# Designing a minibinder against cytochrome c4

A leucine lying between two cysteines marks this site on cytochrome c4, a protein from Gammaproteobacteria. The binder is a 78-residue design with three helices. All structures and effects here come from computation, with no experiment behind them.

Target: MNRINAFVTMPASLSDQNNQPQGPAHKLKKILPFFSASRDHALGWGEEIRLEVEAWPSATMPGPFQTKQPPPIRAATCAIRPLTRRLPMKRLLLTILLTLPLTSQAIDLENGKKLSRSCALCHGIYGQGTPGPASPRLAGTPAGYMTKQIEAYIRGDRLNPRMVITSSLRSLSEDDIDDISAYYASINLETIAPRLAEIPLWPGAIDAGKAIYNEECKSCHRKNGMGKSRKSIPALALQYSQYLFRQIKMFQWKQRVHDDDPEDDTFDEFDDRQVESILAYISSLAPNNKK

Starting binder: MDPRDIEIRAIRELKKFLAKAKEMDDKEFKETARELRKELKKAKKGLNPDDPDDREDIEFYEFLIKNLEDMVEIQDEE

A model of the two together, with the target as the first chain:
């Protein structure tokens, strides 16, 4: 094993961040060494990722990443802002709404299924994923959560080298993203492919992990680890532990934003042993591990 | 051919396949999926299963190959 990444400390390239905005190519260059599994960077995936990063536009070009500031939000909430509460008195906004075609209201699950063929190559025909760190489960993921994650990848706010260079996410319209997200949310994996729904138990100190989970995770992800689908909070108990470990590291390194809150510090003080314990407990919540 | 060059080619074919998948009809999808499967099998054969780093990539390629077969019902001829 071990590749939970051999990283026990924040790499110097990540710890040396300035306050200046950073473009997606700059961020990807900083995290790239941690996505190659201790391999010579001249081998296959490392070579293609390096070439793609070198081809990206300069960080000095104006882009959505450099101009984007996440809104300040409170932790743990998917506060759905009522659209009608904020009717500005500006005639220009009303005029723009009246001239735009209303093309994005209905979900098209057949379009979502067709477009999911690109996702299925790496995430499986049903979006079941694999226990490795690279291809998480998509099946049953809340549609609102998945839409947010795809949009974050497109904006460069969330990075994963293989996902970025292979997925063609930037060619998707907003309606396409909603259709794909709704399609995967509609999949009940335990019904259509129960053997593929199983989550391997992660080894570790389950009782210590339970204590941390109850204090830091339960209020949002629920006691059973199933999240809150209507609030776009994903089920942790239905996801692979190696993928969750990598995401916790990305949150700790501030390379991924947790809960849409750039100031979220939930993970800042956990060492790797505590993270392993949390994952052991979370995996014990999966239906196949509870009996 | 160098196993590294075989793997780089397979990854580039994977990128091309994914970039075009949205626009493919079913016939083109099946044809290009079969070609991609061949490239992934070549890349996998060039790796050493006793090397832990190669083993991780072998497992990933096996997973991709299986998913291609599932998506287009390709029978394994080997």
């Amino acid at each position: 094993m071990n590749r939970i990444n051999a990283f026990v400390t924040m790499p110097a390239s990540l710890s040396d961040q300035n306050n200046q905005p950073q473009g997606p190519a700059h961020k990807l260059k900083k995290i790239l060494p941690f996505f190659s599994a201790s391999r010579d960077h001249a081998l296959g995936w490392g070579e293609e990722i390096r070439l793609e990063v070198e081809a990206w536009p300069s960080a000095t070009m104006p882009g959505p990443f450099q101009t984007k500031q996440p809104p300040p939000i409170r932790a743990a909430t998917c506060a759905i802002r009522p659209l009608t509460r904020r009717l500005p008195m500006k005639r220009l906004l009303l005029t723009i709404l009246l001239t735009l075609p209303l093309t994005s209201q209905a979900i098209d699950l057949e379009n979502g299924k067709k477009l999911s063929r690109s996702c299925a190559l790496c995430h499986g025909i049903y979006g079941q994923g694999t226990p490795g760190p690279a291809s998480p489960r998509l099946a049953g993921t809340p549609a609102g959560y998945m839409t947010k994650q795809i949009e974050a990848y497109i904006r460069g706010d969330r990075l994963n080298p293989r996902m970025v260079i292979t997925s063609s996410l930037r060619s998707l319209s907003e309606d396409d993203i909603d259709d794909i997200s709704a399609y995967y949310a509609s999949i009940n994996l335990e019904t259509i492919a129960p053997r593929l729904a199983e989550i391997p138990l992660w080894p570790g100190a389950i009782d210590a992990g339970k204590a941390i989970y109850n204090e830091e995770c339960k209020s949002c992800h629920r006691k059973n680890g199933m999240g809150k689908s209507r609030k776009s909070i994903p089920a942790l108990a239905l996801q692979y532990s190696q993928y969750l470990f990598r995401q916790i590291k990305m949150f700790q390194w501030k390379q991924r934003v947790h809960d849409d809150d750039p100031e979220d510090d939930t993970f800042d003080e956990f060492d790797d042993r505590q993270v392993e314990s949390i994952l052991a407990y979370i995996s014990s919540l999966a239906p196949n591990n509870k009996k | 051919m160098d196993p590294r060059d075989i793997e780089i080619r397979a990854i580039r074919e994977l990128k091309k396949f994914l970039a075009k998948a949205k626009e493919m009809d079913d016939k083109e999808f099946k044809e290009t999926a079969r070609e991609l499967r061949k490239e992934l099998k070549k890349a996998k054969k060039g790796l050493n299963p006793d090397d832990p780093d190669d083993r991780e990539d072998i497992e990933f390629y096996e997973f991709l190959i299986k998913n291609l077969e599932d998506m287009v019902e390709i029978q394994d001829e080997e």

That leucine is target L121, which meets the binder's first and third helices. Every change is made in the binder, and each variant is compared with the template, the best design so far.

## A21V+P52G+M71Q

Problem: Is A21V+P52G+M71Q predicted to favour binding or disfavour it?

Solution: It is predicted to disfavour it. V21, in helix 1, keeps its backbone hydrogen bond to target R117 and adds packing against R117 and S118. Position 52 has no steady contact either way. In helix 3, M71 lies against target A120 and L121, whereas polar Q71 leaves L121 and bonds to the R117 backbone. The binder shifts, breaking R12's salt bridge to target E48. Lost cover over the leucine may contribute. The template stays.

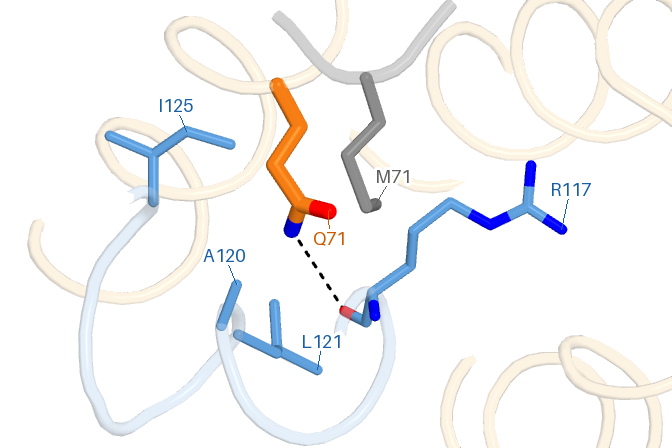
M71Q beside target R117, A120, L121 and I125, with the old side chain gray, the new one orange and the target blue. Here and below, any dashes link polar atoms that lie close in one sampled model; some don't hold up in repeat predictions, and the text doesn't count them.

## L36S+F63Y+M71L

Problem: Might L36S+F63Y+M71L be expected to bind more poorly?

Solution: No; binding should be similar. L36, in helix 2, only grazes target L121, so serine gives up little. Y63, in helix 3, keeps phenylalanine's contact with target T130 and adds P133. L71 covers target A120 and L121 as methionine does, suggesting that another hydrophobic side chain can serve here. The template is unchanged.

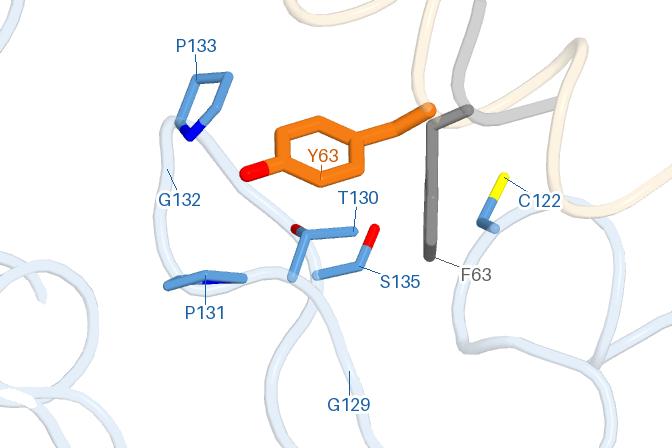
F63Y near target C122, T130 and P133.

## R12H+A19H+L68W

Problem: With R12H+A19H+L68W, would the modelled binder hold on more firmly?

Solution: No, far less firmly in the prediction, and no reliable pose emerges. In the template, R12 pairs with target E48, A19 skims target S168 and L68 rests on target L121. Histidine is shorter than arginine and mostly uncharged, and tryptophan may crowd the leucine, but neither explanation can be checked. The variant is dropped.

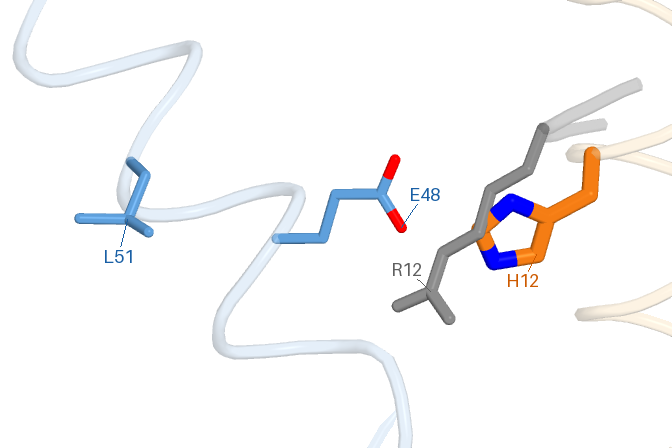
R12H with target E48 and L51.

## E7K+I11Y+D57T

Problem: Which direction does predicted binding move with E7K+I11Y+D57T?

Solution: Upward. In helix 1, E7 touches target G44, whereas K7 forms a salt bridge with target E47. I11 lies against target G44, W45 and E48; the larger Y11 spans E48, E52 and T166, hydrogen-bonding to the last. T57, in helix 3, gives up aspartate's salt bridge to target R162, and the pose shifts. A positive charge and a hydroxyl-bearing ring plausibly suit this acidic stretch, though credit cannot be divided. This becomes the template.

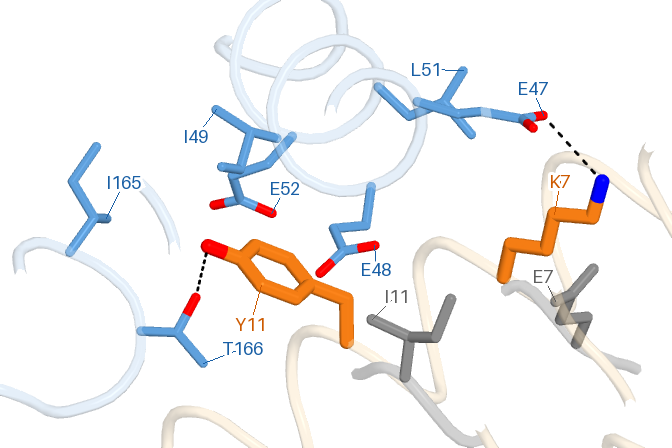
I11Y and E7K among target E47, E48, E52 and T166.

## R4A+F63Y+D70F

Problem: Can R4A+F63Y+D70F out-bind the template in the prediction?

Solution: No, it is predicted to fall far short. Alanine removes R4's salt bridge to target E54 and its packing on L51. Y63 bonds to the backbone of target C122 but leaves A134, while F70, in helix 3, adds target Y126 to its I125 contact. The binder shifts, and K22 loses its salt bridge to target D176. Since F63Y also appears in a neutral variant, the other changes are likelier causes. The template stays.

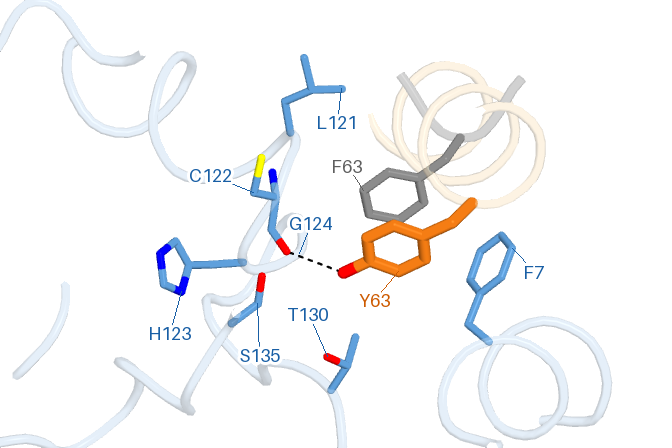
F63Y beside target C122 and T130.

## L18T+D53R+N67Y

Problem: Would you expect L18T+D53R+N67Y to loosen the binder's hold?

Solution: Yes, the predicted hold loosens greatly, leaving no trustworthy pose. In the template, L18 fits against target S118, L121 and T166, and N67 bonds to the L121 backbone. Threonine offers less hydrophobic surface, and tyrosine lacks asparagine's amide. D53R could relieve repulsion from target E47, but any benefit is hidden. None is kept.

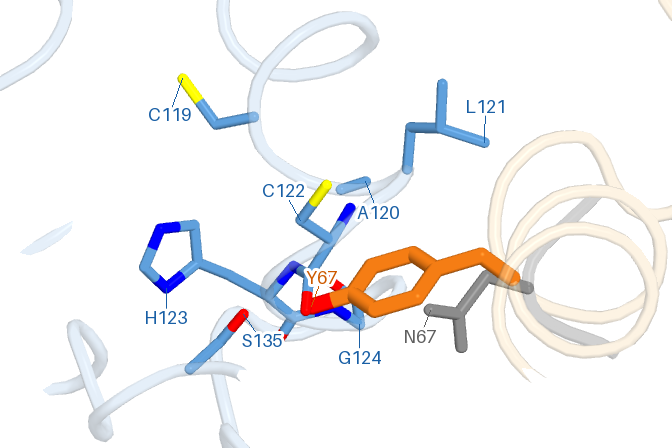
N67Y near target L121 and C122, with the variant laid onto the earlier design's pose.

## L18Y+E56D+L64F

Problem: Does L18Y+E56D+L64F favour or disfavour modelled binding?

Solution: It disfavours it in the model. Y18 keeps leucine's partners and adds target S167. In helix 3, F64 adds target L43 to L121 and C122, while position 56 stays peripheral. However, Y11 loses its hydrogen bond to target T166, and F63 leaves target C122. The added bulk may displace neighbours. The template is retained.

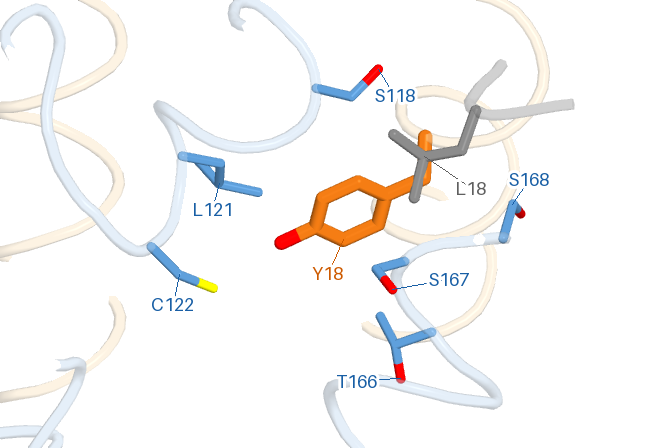
L18Y among target S118, L121, T166 and S167.

## K7Q+F29S+L36V

Problem: Might K7Q+F29S+L36V be expected to bind more poorly?

Solution: Yes, much poorer binding is expected. Neutral Q7 trades the salt bridge with target E47 for contacts with target L43 and W45. S29, in helix 2, still meets target R117, but without a ring to lie against the arginine. V36 makes no steady contact, and Y11 again loses its bond to target T166. The missing charge and ring are both plausible causes. The template stays.

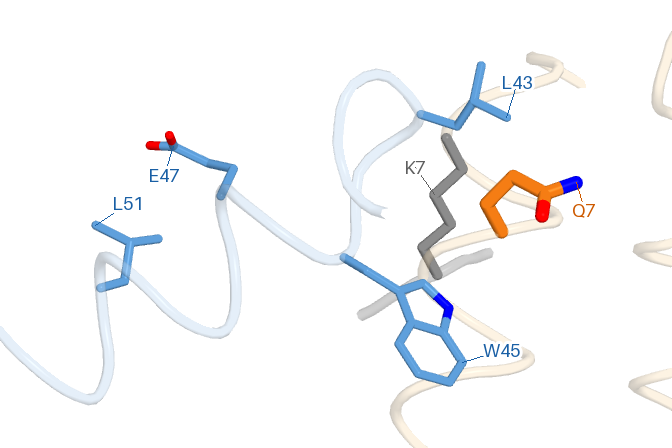
K7Q with target L43, W45 and E47.

## A21V+P52G+F63M

Problem: With A21V+P52G+F63M, would the modelled binder hold on more firmly?

Solution: Yes, a firmer hold is predicted. Valine again adds packing against target R117 and S118, and G52 stays off the interface. Flexible M63 keeps target C122 and T130 but releases A134. Along helix 1, I8 gains target E54 and A55, and Y11 gains target L51. A21V+P52G fares worse alongside M71Q, which casts suspicion on that glutamine, although the templates differ. All three changes enter the template.

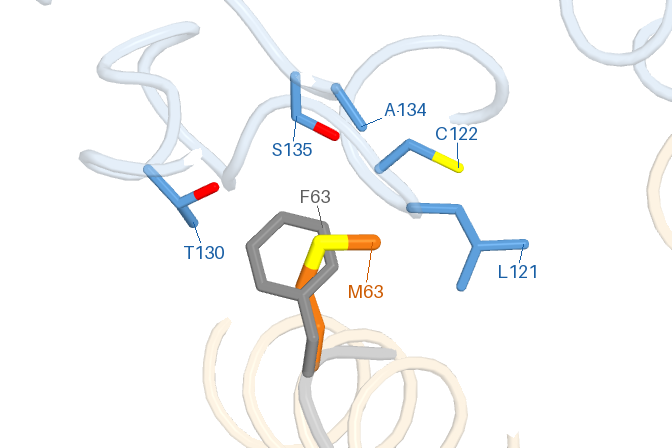
F63M beside target C122, T130 and A134.

## L14F+L40Q+M71Q

Problem: Which direction does predicted binding move with L14F+L40Q+M71Q?

Solution: Steeply downward. L14, in helix 1, sits on target L121 and T166; F14 leaves L121 and reaches target L28, F35 and C122. Q71 only brushes target A120 and I125, and position 40 makes no steady contact. The binder shifts, breaking R4's salt bridge to target E54. Two hydrophobic contacts with L121 vanish together, which may explain the fall. The template stays.

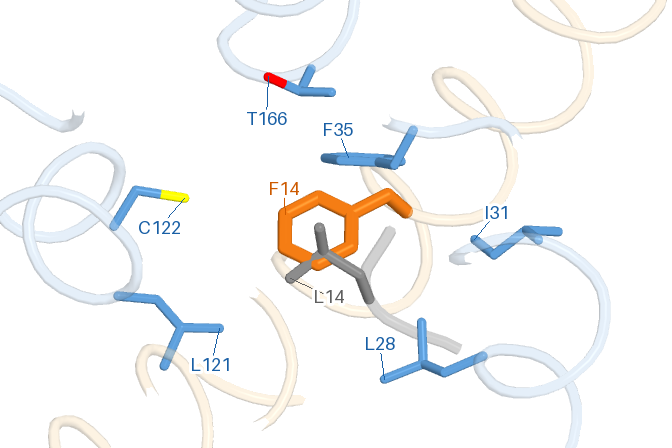
L14F near target L28, F35, L121 and T166, with the old binder laid onto the new pose.

## I8A+R12K+D25S

Problem: Can I8A+R12K+D25S out-bind the template in the prediction?

Solution: No, it is predicted to fall short. A8 loses isoleucine's packing against target E54 and A55. R12 bonds to the backbone of target A55 and leans on W56, whereas K12 has no steady partner, so charge alone seems insufficient. Loop position 25 remains marginal. The pose shifts, and Y11 parts from target E52. The variant is set aside.

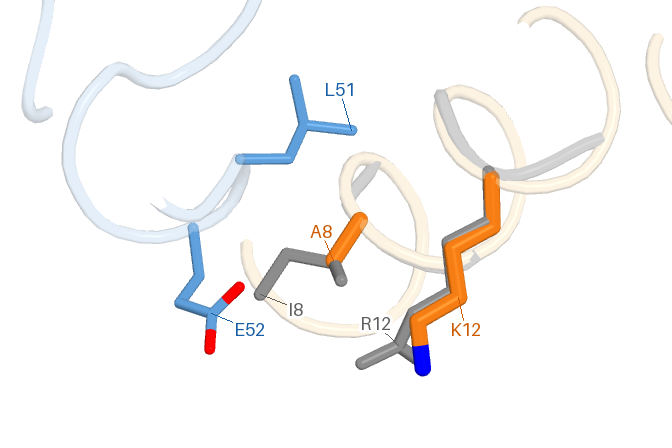
I8A and R12K with target L51 and E52, the old binder laid onto the new pose.

## K7L+Y11K+E78Q

Problem: Would you expect K7L+Y11K+E78Q to loosen the binder's hold?

Solution: Yes, it is expected to loosen. K7 only skims the target in this template, and neither L7 nor terminal position 78 makes steady contact. Y11 packs against target L51, E52 and A55 and bonds to E52 and T166; K11 meets only target W45. The binder shifts, most plausibly because the tyrosine is gone. The template stays.

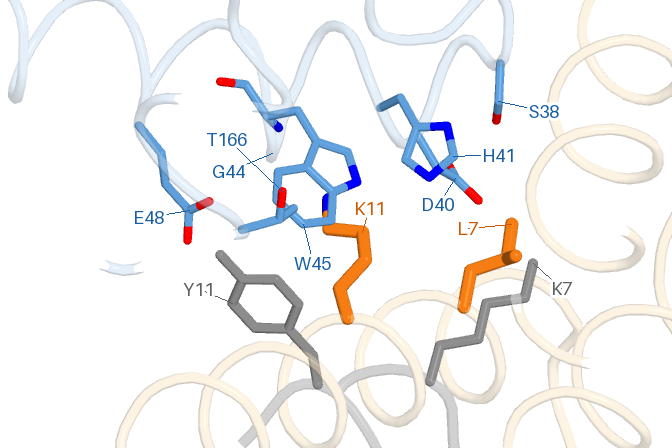
Y11K and K7L near target W45, E48 and T166.

## K15R+V21D+F29Q

Problem: Is K15R+V21D+F29Q predicted to favour binding or disfavour it?

Solution: It is predicted to disfavour it strongly, and the binder adopts a different pose. K15, in helix 1, pairs with target E52 and lies against W56; R15 instead meets target S118 and S168. D21 forms a salt bridge with target R117 but loses valine's packing and backbone bond, and Q29 lets go of R117. The new charge pair seems a poor trade. None is carried forward.

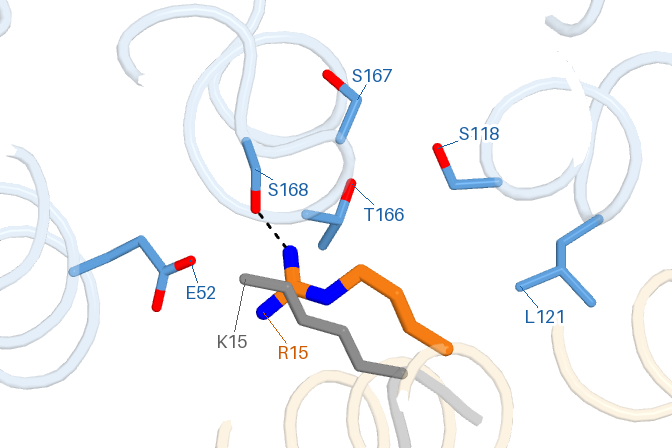
K15R near target E52, S118 and S168, with the old binder laid onto the new pose.

## K15N+L64Y+D70I

Problem: Might K15N+L64Y+D70I be expected to bind more poorly?

Solution: Yes, far poorer binding is expected. Short, neutral N15 loses target E52 and W56 and only grazes T166. Y64 still meets target L121, while I70 has a slighter contact with target I125 than aspartate does. The binder shifts, and R4 and I8 leave target E54. As with K15R, losing the E52 salt bridge may contribute. The template stays.

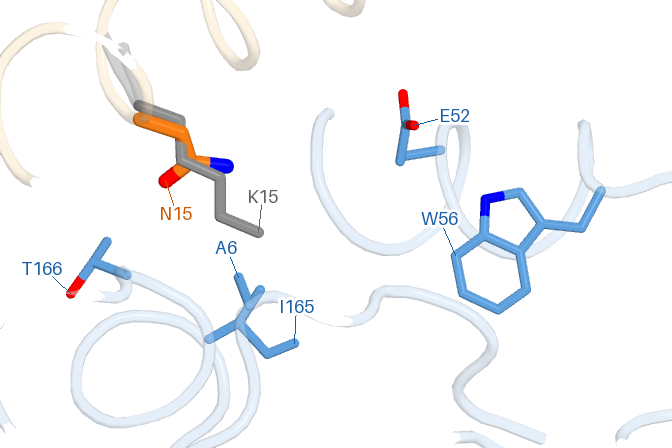
K15N with target E52, W56 and T166.

## What this target wants

The best design carries E7K+I11Y+A21V+P52G+D57T+F63M. It is predicted to bind far better than the start, with a confidently modelled interface.

Final binder: MDPRDIKIRAYRELKKFLAKVKEMDDKEFKETARELRKELKKAKKGLNPDDGDDRETIEFYEMLIKNLEDMVEIQDEE

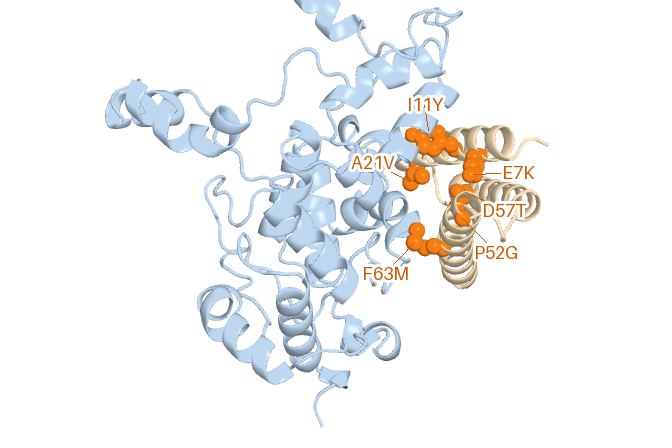
The final complex, target pale blue and binder pale orange, with side chains that differ from the start as orange spheres.

Because changes come in groups, each preference is an inference. The predictions favour hydrophobic cover around target L121: leucines at binder positions 14, 18, 64 and 68, F17, and methionine or perhaps leucine at 71. N67 adds a backbone hydrogen bond, and M63 covers neighbouring target C122.

Along the target's acidic helix, they favour R4 facing E47 and E54, K15 facing E52, and I8 and R12 against A55. Y11 both packs and hydrogen-bonds there. Target R117 appears best served by V21 and F29 packing against it, with D26 supplying the opposite charge, while binder K22 pairs with target D176.

The predictions argue against aromatic replacements for the leucines around target L121, glutamine at 71, polar residues at 21 and 29, and swapping R12 or K15 even for a like charge.